# Designing a minibinder against a DUF3168 domain-containing protein

A lone tryptophan marks the binding site on this DUF3168 domain-containing protein from Rhizobium rosettiformans. It lies near one end of a run of strands, with a helix close by. The binder is a 63-residue miniprotein with one strand and two helices. Nothing here comes from an assay: the structures and all effects on binding are model predictions.

Target sequence: MPSITPTLALSILDTITSKVDEGSAGDAVLRIYSAGTTPPTNVNDALTDQVLLIEFVLPNPAFNAATDADPTYVEAIAAAIANIPAAATGDAAFARVFNRDGEALWQSSVGETGGTEEVLLSSKSVTKDVETTVINANARYPKDA

Starting binder: SNRVEAQFNFDFSPLSAEGRSLLRDNGFDPFFEDEEVSEEEEEEGLEEIEPYLKAVIDRFLRQ

Binder residues 4 to 11 form the strand, which hydrogen-bonds to the target's Glu118 to Ser122 on one side and Glu131 to Arg140 on the other. The binder's Phe10 and Phe12 both rest against the tryptophan, the target's Trp106.

## Along the inserted strand

The first design makes two strand edits, Val4Ile and Gln7Glu, and we'd expect it to bind more strongly than the starting binder. Val4 touches the target's Leu121 and Thr132, while the longer Ile4 keeps Leu121 and reaches Val126 and Val130. Glu7 repeats the contacts of Gln7 with the target's Leu120, Ile135 and Asn136. Fuller hydrophobic packing is a plausible cause, though neither edit is tried alone. Both are carried forward.

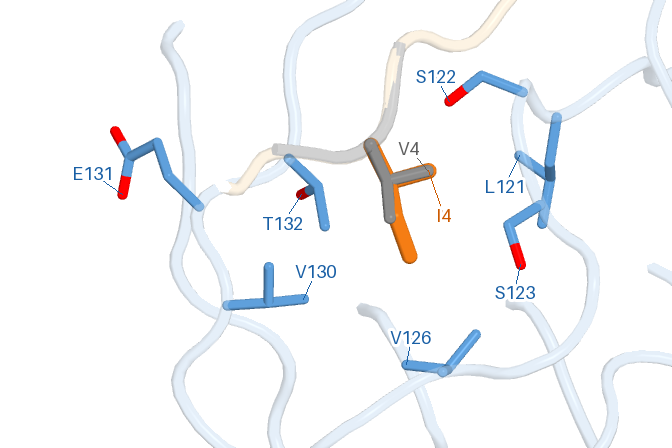
Val4Ile beside the target's Leu121, Val126 and Val130, with the old side chain in gray, the new one in orange and target residues in blue. Dashes in these pictures mark polar contacts in a single prediction; a bond that most other predictions lack is treated as absent in the text.

With Phe10Tyr, farther along the strand, predicted affinity falls relative to the best design so far. Tyr10 keeps the backbone hydrogen bonds and still meets the target's Trp106, but loses Leu30, Phe63 and Ser108. This largely nonpolar pocket probably has no good place for a hydroxyl, and Phe10 stays.

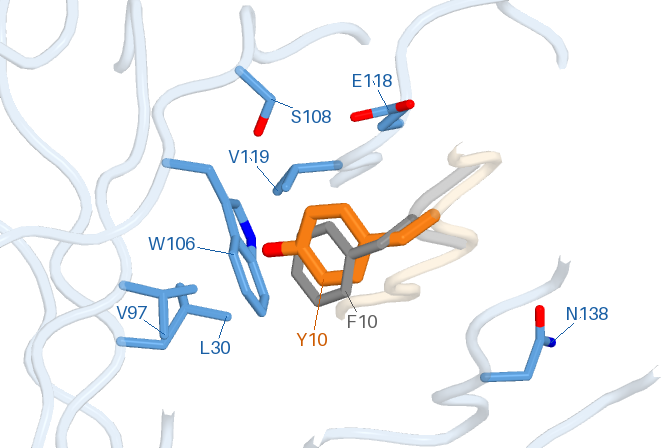
Phe10Tyr among the target's Leu30, Val97, Trp106 and Ser108.

## The binder's helices and the target's N-terminus

For Glu42Gln, in the second helix, modelled binding seems stronger than for the best design so far. Glu42 has no lasting contact, whereas Gln42 hydrogen-bonds to the target's Thr5 and lies against Thr7. The binder also shifts, bringing its Phe10 to the target's Val97 and its Leu15 backbone to Tyr141. A neutral amide, able to donate and accept hydrogen bonds, may suit these threonines better than a carboxylate. The edit is kept.

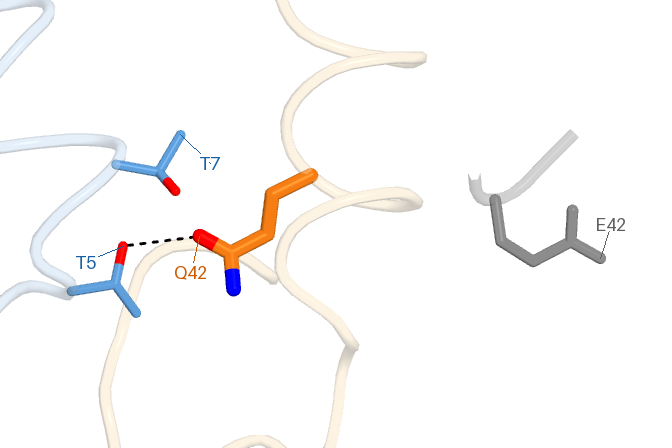
Glu42Gln by the target's Thr5 and Thr7, with the old binder laid onto the new pose.

Asp25Glu and Arg59Glu change one residue in each helix, and we'd expect weaker binding than for the best design so far. Neither position holds a steady contact before or after, so local contacts don't explain the result. The binder moves and loses those new links to the target's Val97 and Tyr141. The pair is dropped.

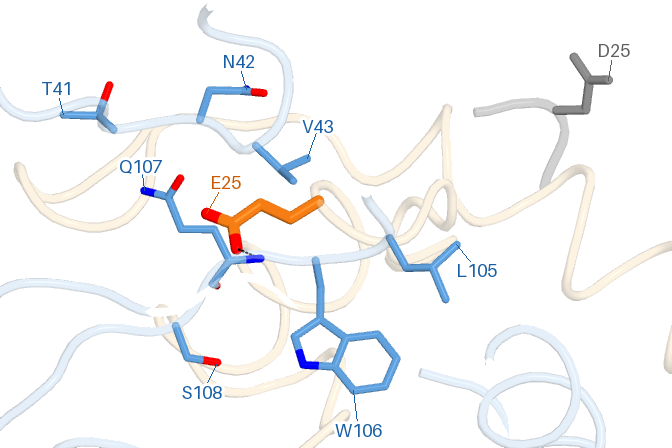
Asp25Glu near the target's Asn42, Val43 and Trp106, with the old binder laid onto the new pose.

With Arg20Gln in the first helix and Lys54Leu in the second, predicted affinity falls sharply. Arg20 touches the target's Met1 and Ala145 and hydrogen-bonds to the Pro2 backbone, all of which Gln20 gives up. Leu54 still meets the target's Thr15 but cannot form the lysine's salt bridge to Glu22. Either loss could matter, and both edits are discarded.

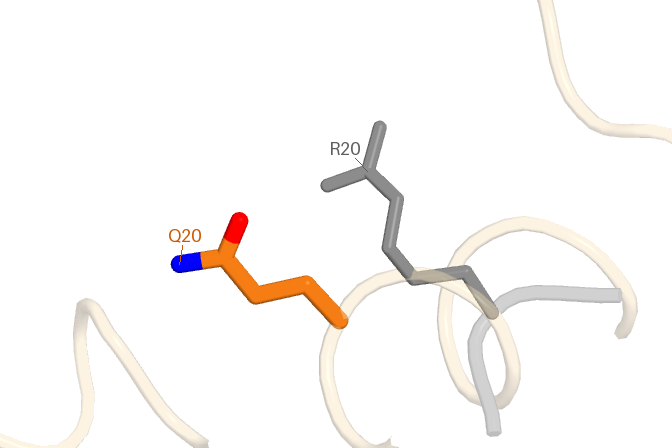
Arg20Gln, with the old binder laid onto the new pose and no target residue near enough to draw.

For Phe31Tyr, in the loop between the helices, with Leu46Ile in the second helix, computed binding seems far weaker than for the best design so far. Tyr31 keeps the target's Leu8 but loses Thr7 and the hydrogen bonds to Thr5. Ile46 adds the target's Thr7 and Leu8 to the Ser11 that leucine touches. The hydroxyl may unsettle the loop, or the beta-branched isoleucine may sit poorly in a helix. Neither is kept.

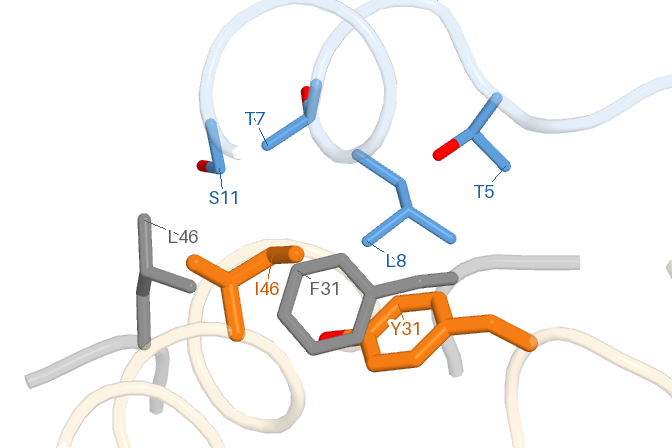
Phe31Tyr and Leu46Ile against the target's Thr5, Thr7, Leu8 and Ser11.

## The strand and its flanking contacts

Phe8Arg and Asn9Leu alter the middle of the strand, and we'd expect much weaker binding than for the best design so far. Phe8 occupies a hydrophobic pocket that includes the target's Leu30, Phe56, Val134 and Ala137, and Asn9 hydrogen-bonds to Asn138. After the edits, Leu9 takes that pocket while Arg8 bonds to the target's Glu117 and Leu120 backbones. The strand appears to slip out of register, perhaps to bury the leucine and spare the charge. Both edits are dropped.

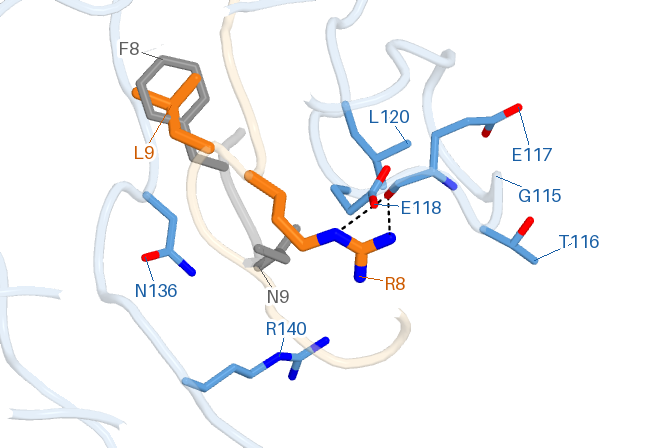
Phe8Arg and Asn9Leu with the target's Glu117, Glu118, Leu120 and Asn136.

With Asn2Glu, just before the strand, and the reversion Gln42Glu, predicted affinity falls. Glu2 settles against the target's Val130, which Asn2 only grazes. Glu42 lets go of the target's Thr5 and Thr7, and the binder shifts again. Given the earlier single edit at position 42, the reversion is the likelier cause. The best design so far stands.

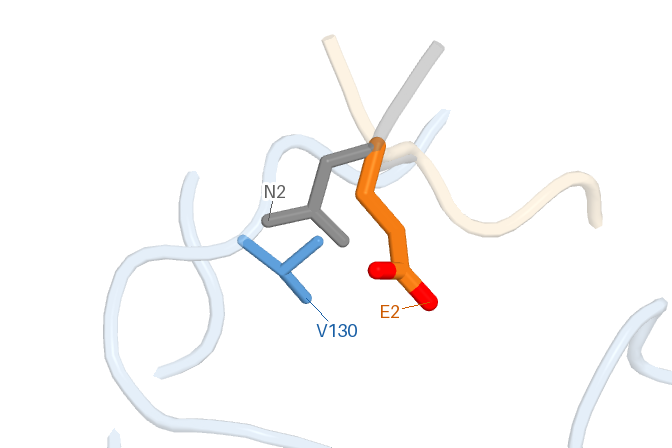
Asn2Glu next to the target's Val130.

For Ala6Leu, in the strand, modelled binding seems weaker than for the best design so far. Leucine keeps alanine's contacts with the target's Phe56 and Val134 and adds Leu121 and Thr132, but the binder's Phe31 and Phe32 lose contacts near the target's N-terminus. The space may be too tight for leucine despite the extra packing, so Ala6 remains.

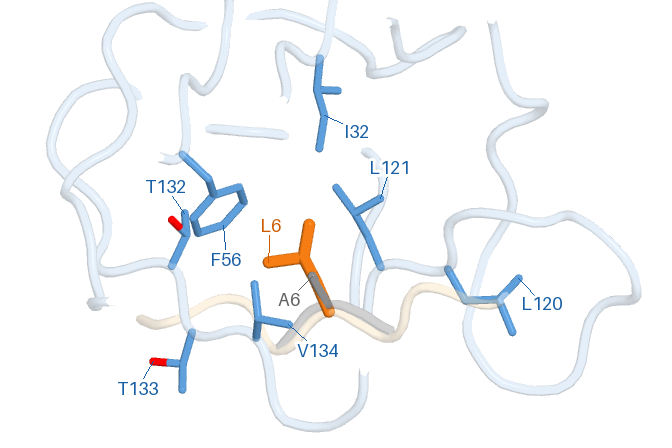
Ala6Leu among the target's Phe56, Leu121, Thr132 and Val134.

Glu5Phe in the strand comes with Glu39Leu in the second helix, and we'd expect binding to be weaker than for the best design so far. Phe5 retains glutamate's hydrogen bonds to the target's Ser122 and extends its packing from Ile135 to Ser122 and Thr133. Position 39 only brushes the target's Thr7 either way. These contacts offer no clear explanation, and the pair is set aside.

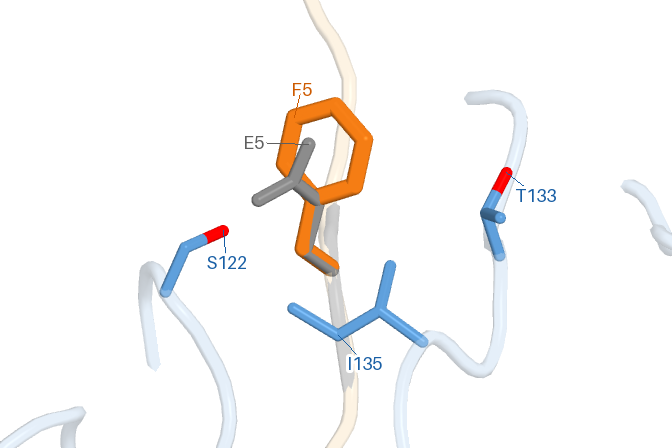
Glu5Phe over the target's Ser122, Thr133 and Ile135.

With Ala6Tyr and Leu46Arg, predicted affinity falls steeply. Tyr6 reaches past alanine's partners to the target's Ile54, Leu121 and Thr132, while the binder's Ile4 loses Leu121, Val126 and Val130. Arg46 gains a hydrogen bond to the target's Ser11 and a salt bridge to Asp14. Crowding at position 6 would fit the leucine result, although the arginine may share the blame. Neither edit is kept.

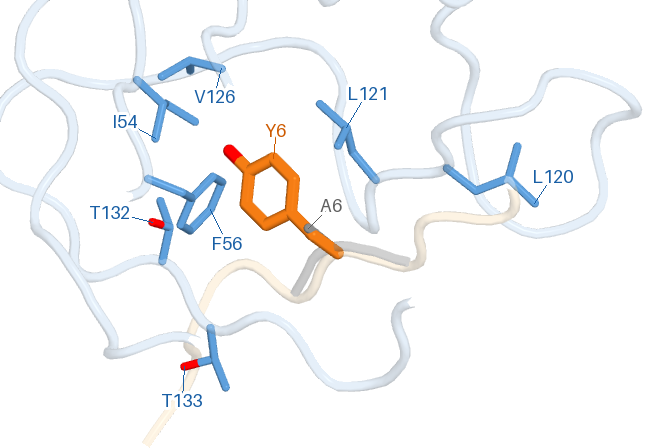
Ala6Tyr among the target's Ile54, Phe56, Leu121 and Thr132.

For Glu5Tyr with Arg20Tyr, computed binding seems stronger than for the best design so far. Tyr5 covers the target's Ser122, Thr133 and Ile135, just as Phe5 does. Tyr20 trades arginine's contacts at the target's chain ends for packing on its Ile4 and Leu8 and a hydrogen bond to Tyr141. A large ring with a polar tip may suit this mixed surface, but the gain cannot be assigned to one tyrosine. Both are carried forward.

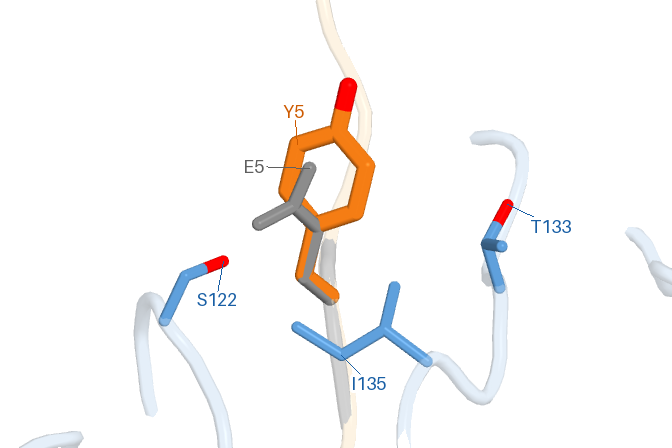
Glu5Tyr over the target's Ser122, Thr133 and Ile135.

## Connecting loops and hydrophobic patches

Gly19Val in the first helix is paired with Pro30Val in the following loop, and we'd expect stronger binding than for the best design so far. Val19 reaches the target's Ile12, where glycine has no steady contact. Val30 hardly meets the target's Thr5 and gives up the backbone bond there and the Leu8 contact that Pro30 makes. The new hydrophobic contact, or a less flexible helix, may outweigh that loss. Both valines stay.

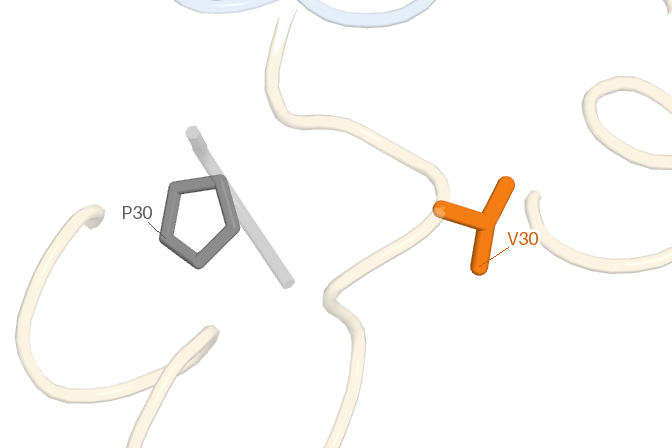
Pro30Val, with the old binder laid onto the new pose and no target residue within drawing range.

With Phe8Ala and Ser13Ala, at the start of the first helix, predicted affinity stays about level. Ala8 keeps its backbone bonds to the target's Asn136 and Asn138, but of phenylalanine's pocket it touches only Ala137. Ala13 meets the target's Pro142 as serine does. That so much packing can go suggests backbone pairing does much of the work here. The edits are not adopted.

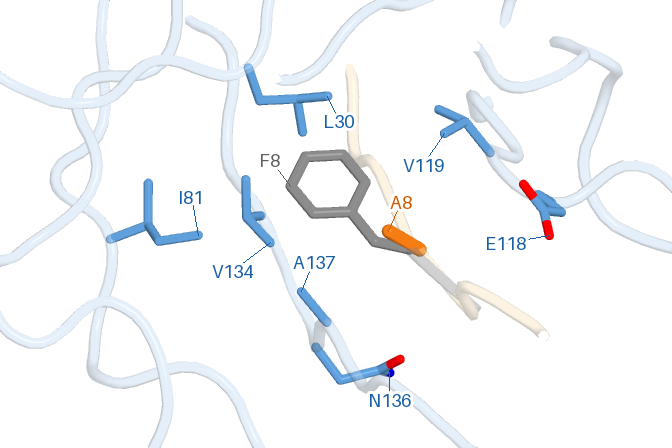
Phe8Ala facing the target's Leu30, Ile81, Val134 and Ala137.

For Val37Ala, in the loop before the second helix, modelled binding seems stronger than for the best design so far. Neither residue touches the target steadily, and the only change is a lost contact between the binder's Leu46 and the target's Leu8. The contacts don't account for the gain, but the edit is kept.

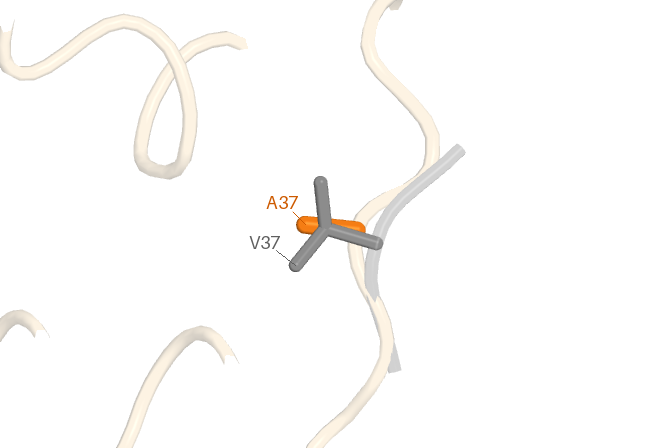
Val37Ala, with no target residue close enough to show.

Ser13Ala returns with Asn26Lys, both in the first helix, and we'd expect binding on par with the best design so far. Position 13 still rests on the target's Pro142, and position 26 makes no steady contact with either side chain. The serine hydroxyl again looks dispensable. Neither edit is carried forward.

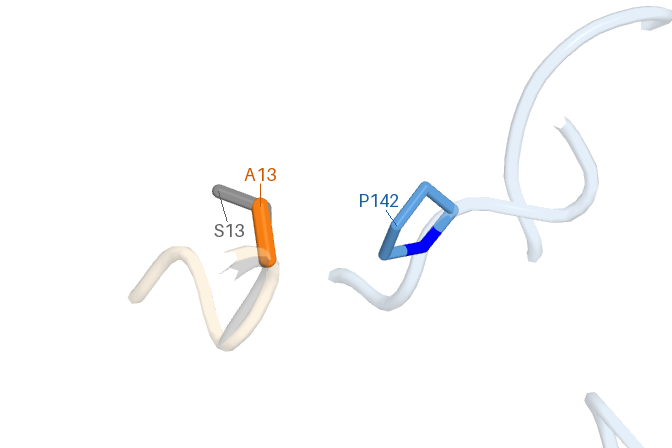
Ser13Ala beside the target's Pro142.

With Ile4Leu, at the start of the strand, predicted affinity is essentially unchanged. Leucine keeps the target's Leu121 and Thr132 and exchanges Val126 and Val130 for Ser123. The patch seems to accept either shape, and Ile4 stays.

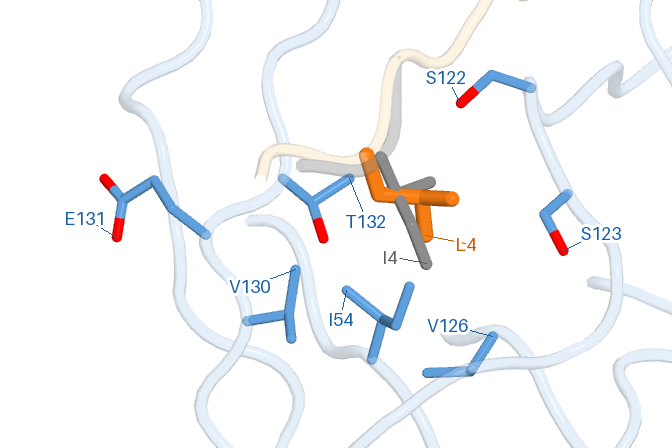
Ile4Leu among the target's Ser123, Val126, Val130 and Thr132.

## The assembled interface

The best design overall carries Val4Ile, Glu5Tyr, Gln7Glu, Gly19Val, Arg20Tyr, Pro30Val, Val37Ala and Glu42Gln. It is predicted to bind far more strongly than the starting binder, with a confidently modelled interface.

Final binder: SNRIYAEFNFDFSPLSAEVYSLLRDNGFDVFFEDEEASEEEQEEGLEEIEPYLKAVIDRFLRQ

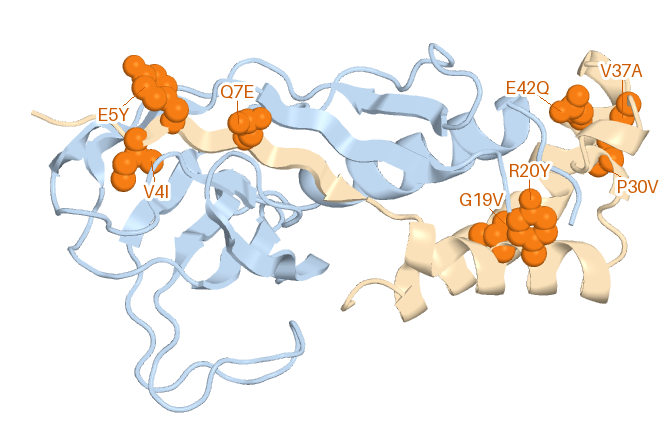
The final complex, with the target in pale blue, the binder in pale orange and side chains that differ from the start as orange spheres.

The predictions favor a binder strand paired in register with both target edges, Glu118 to Ser122 and Glu131 to Arg140. On that strand they favor isoleucine or leucine at position 4, a small residue at 6 and phenylalanine at 10, against the target's Trp106. Position 8 fills its pocket with phenylalanine but tolerates alanine.

Beyond the strand, they favor glutamine over glutamate at binder position 42, facing the target's Thr5 and Thr7. Tyrosines at 5 and 20 and valines at 19 and 30 are supported only as pairs. In the final model, the binder's Tyr20 lies against both target chain ends, and its Val19, Leu23, Phe31, Leu53 and Ile57 cover the target helix around Leu8, Ile12 and Ile16.

The predictions argue against bulk at binder position 6, a hydroxyl on Phe10, and a charge at 8 beside a hydrophobic residue at 9. They also call for caution in replacing the binder's Phe31, Leu46 or Lys54, although each is changed only alongside another edit.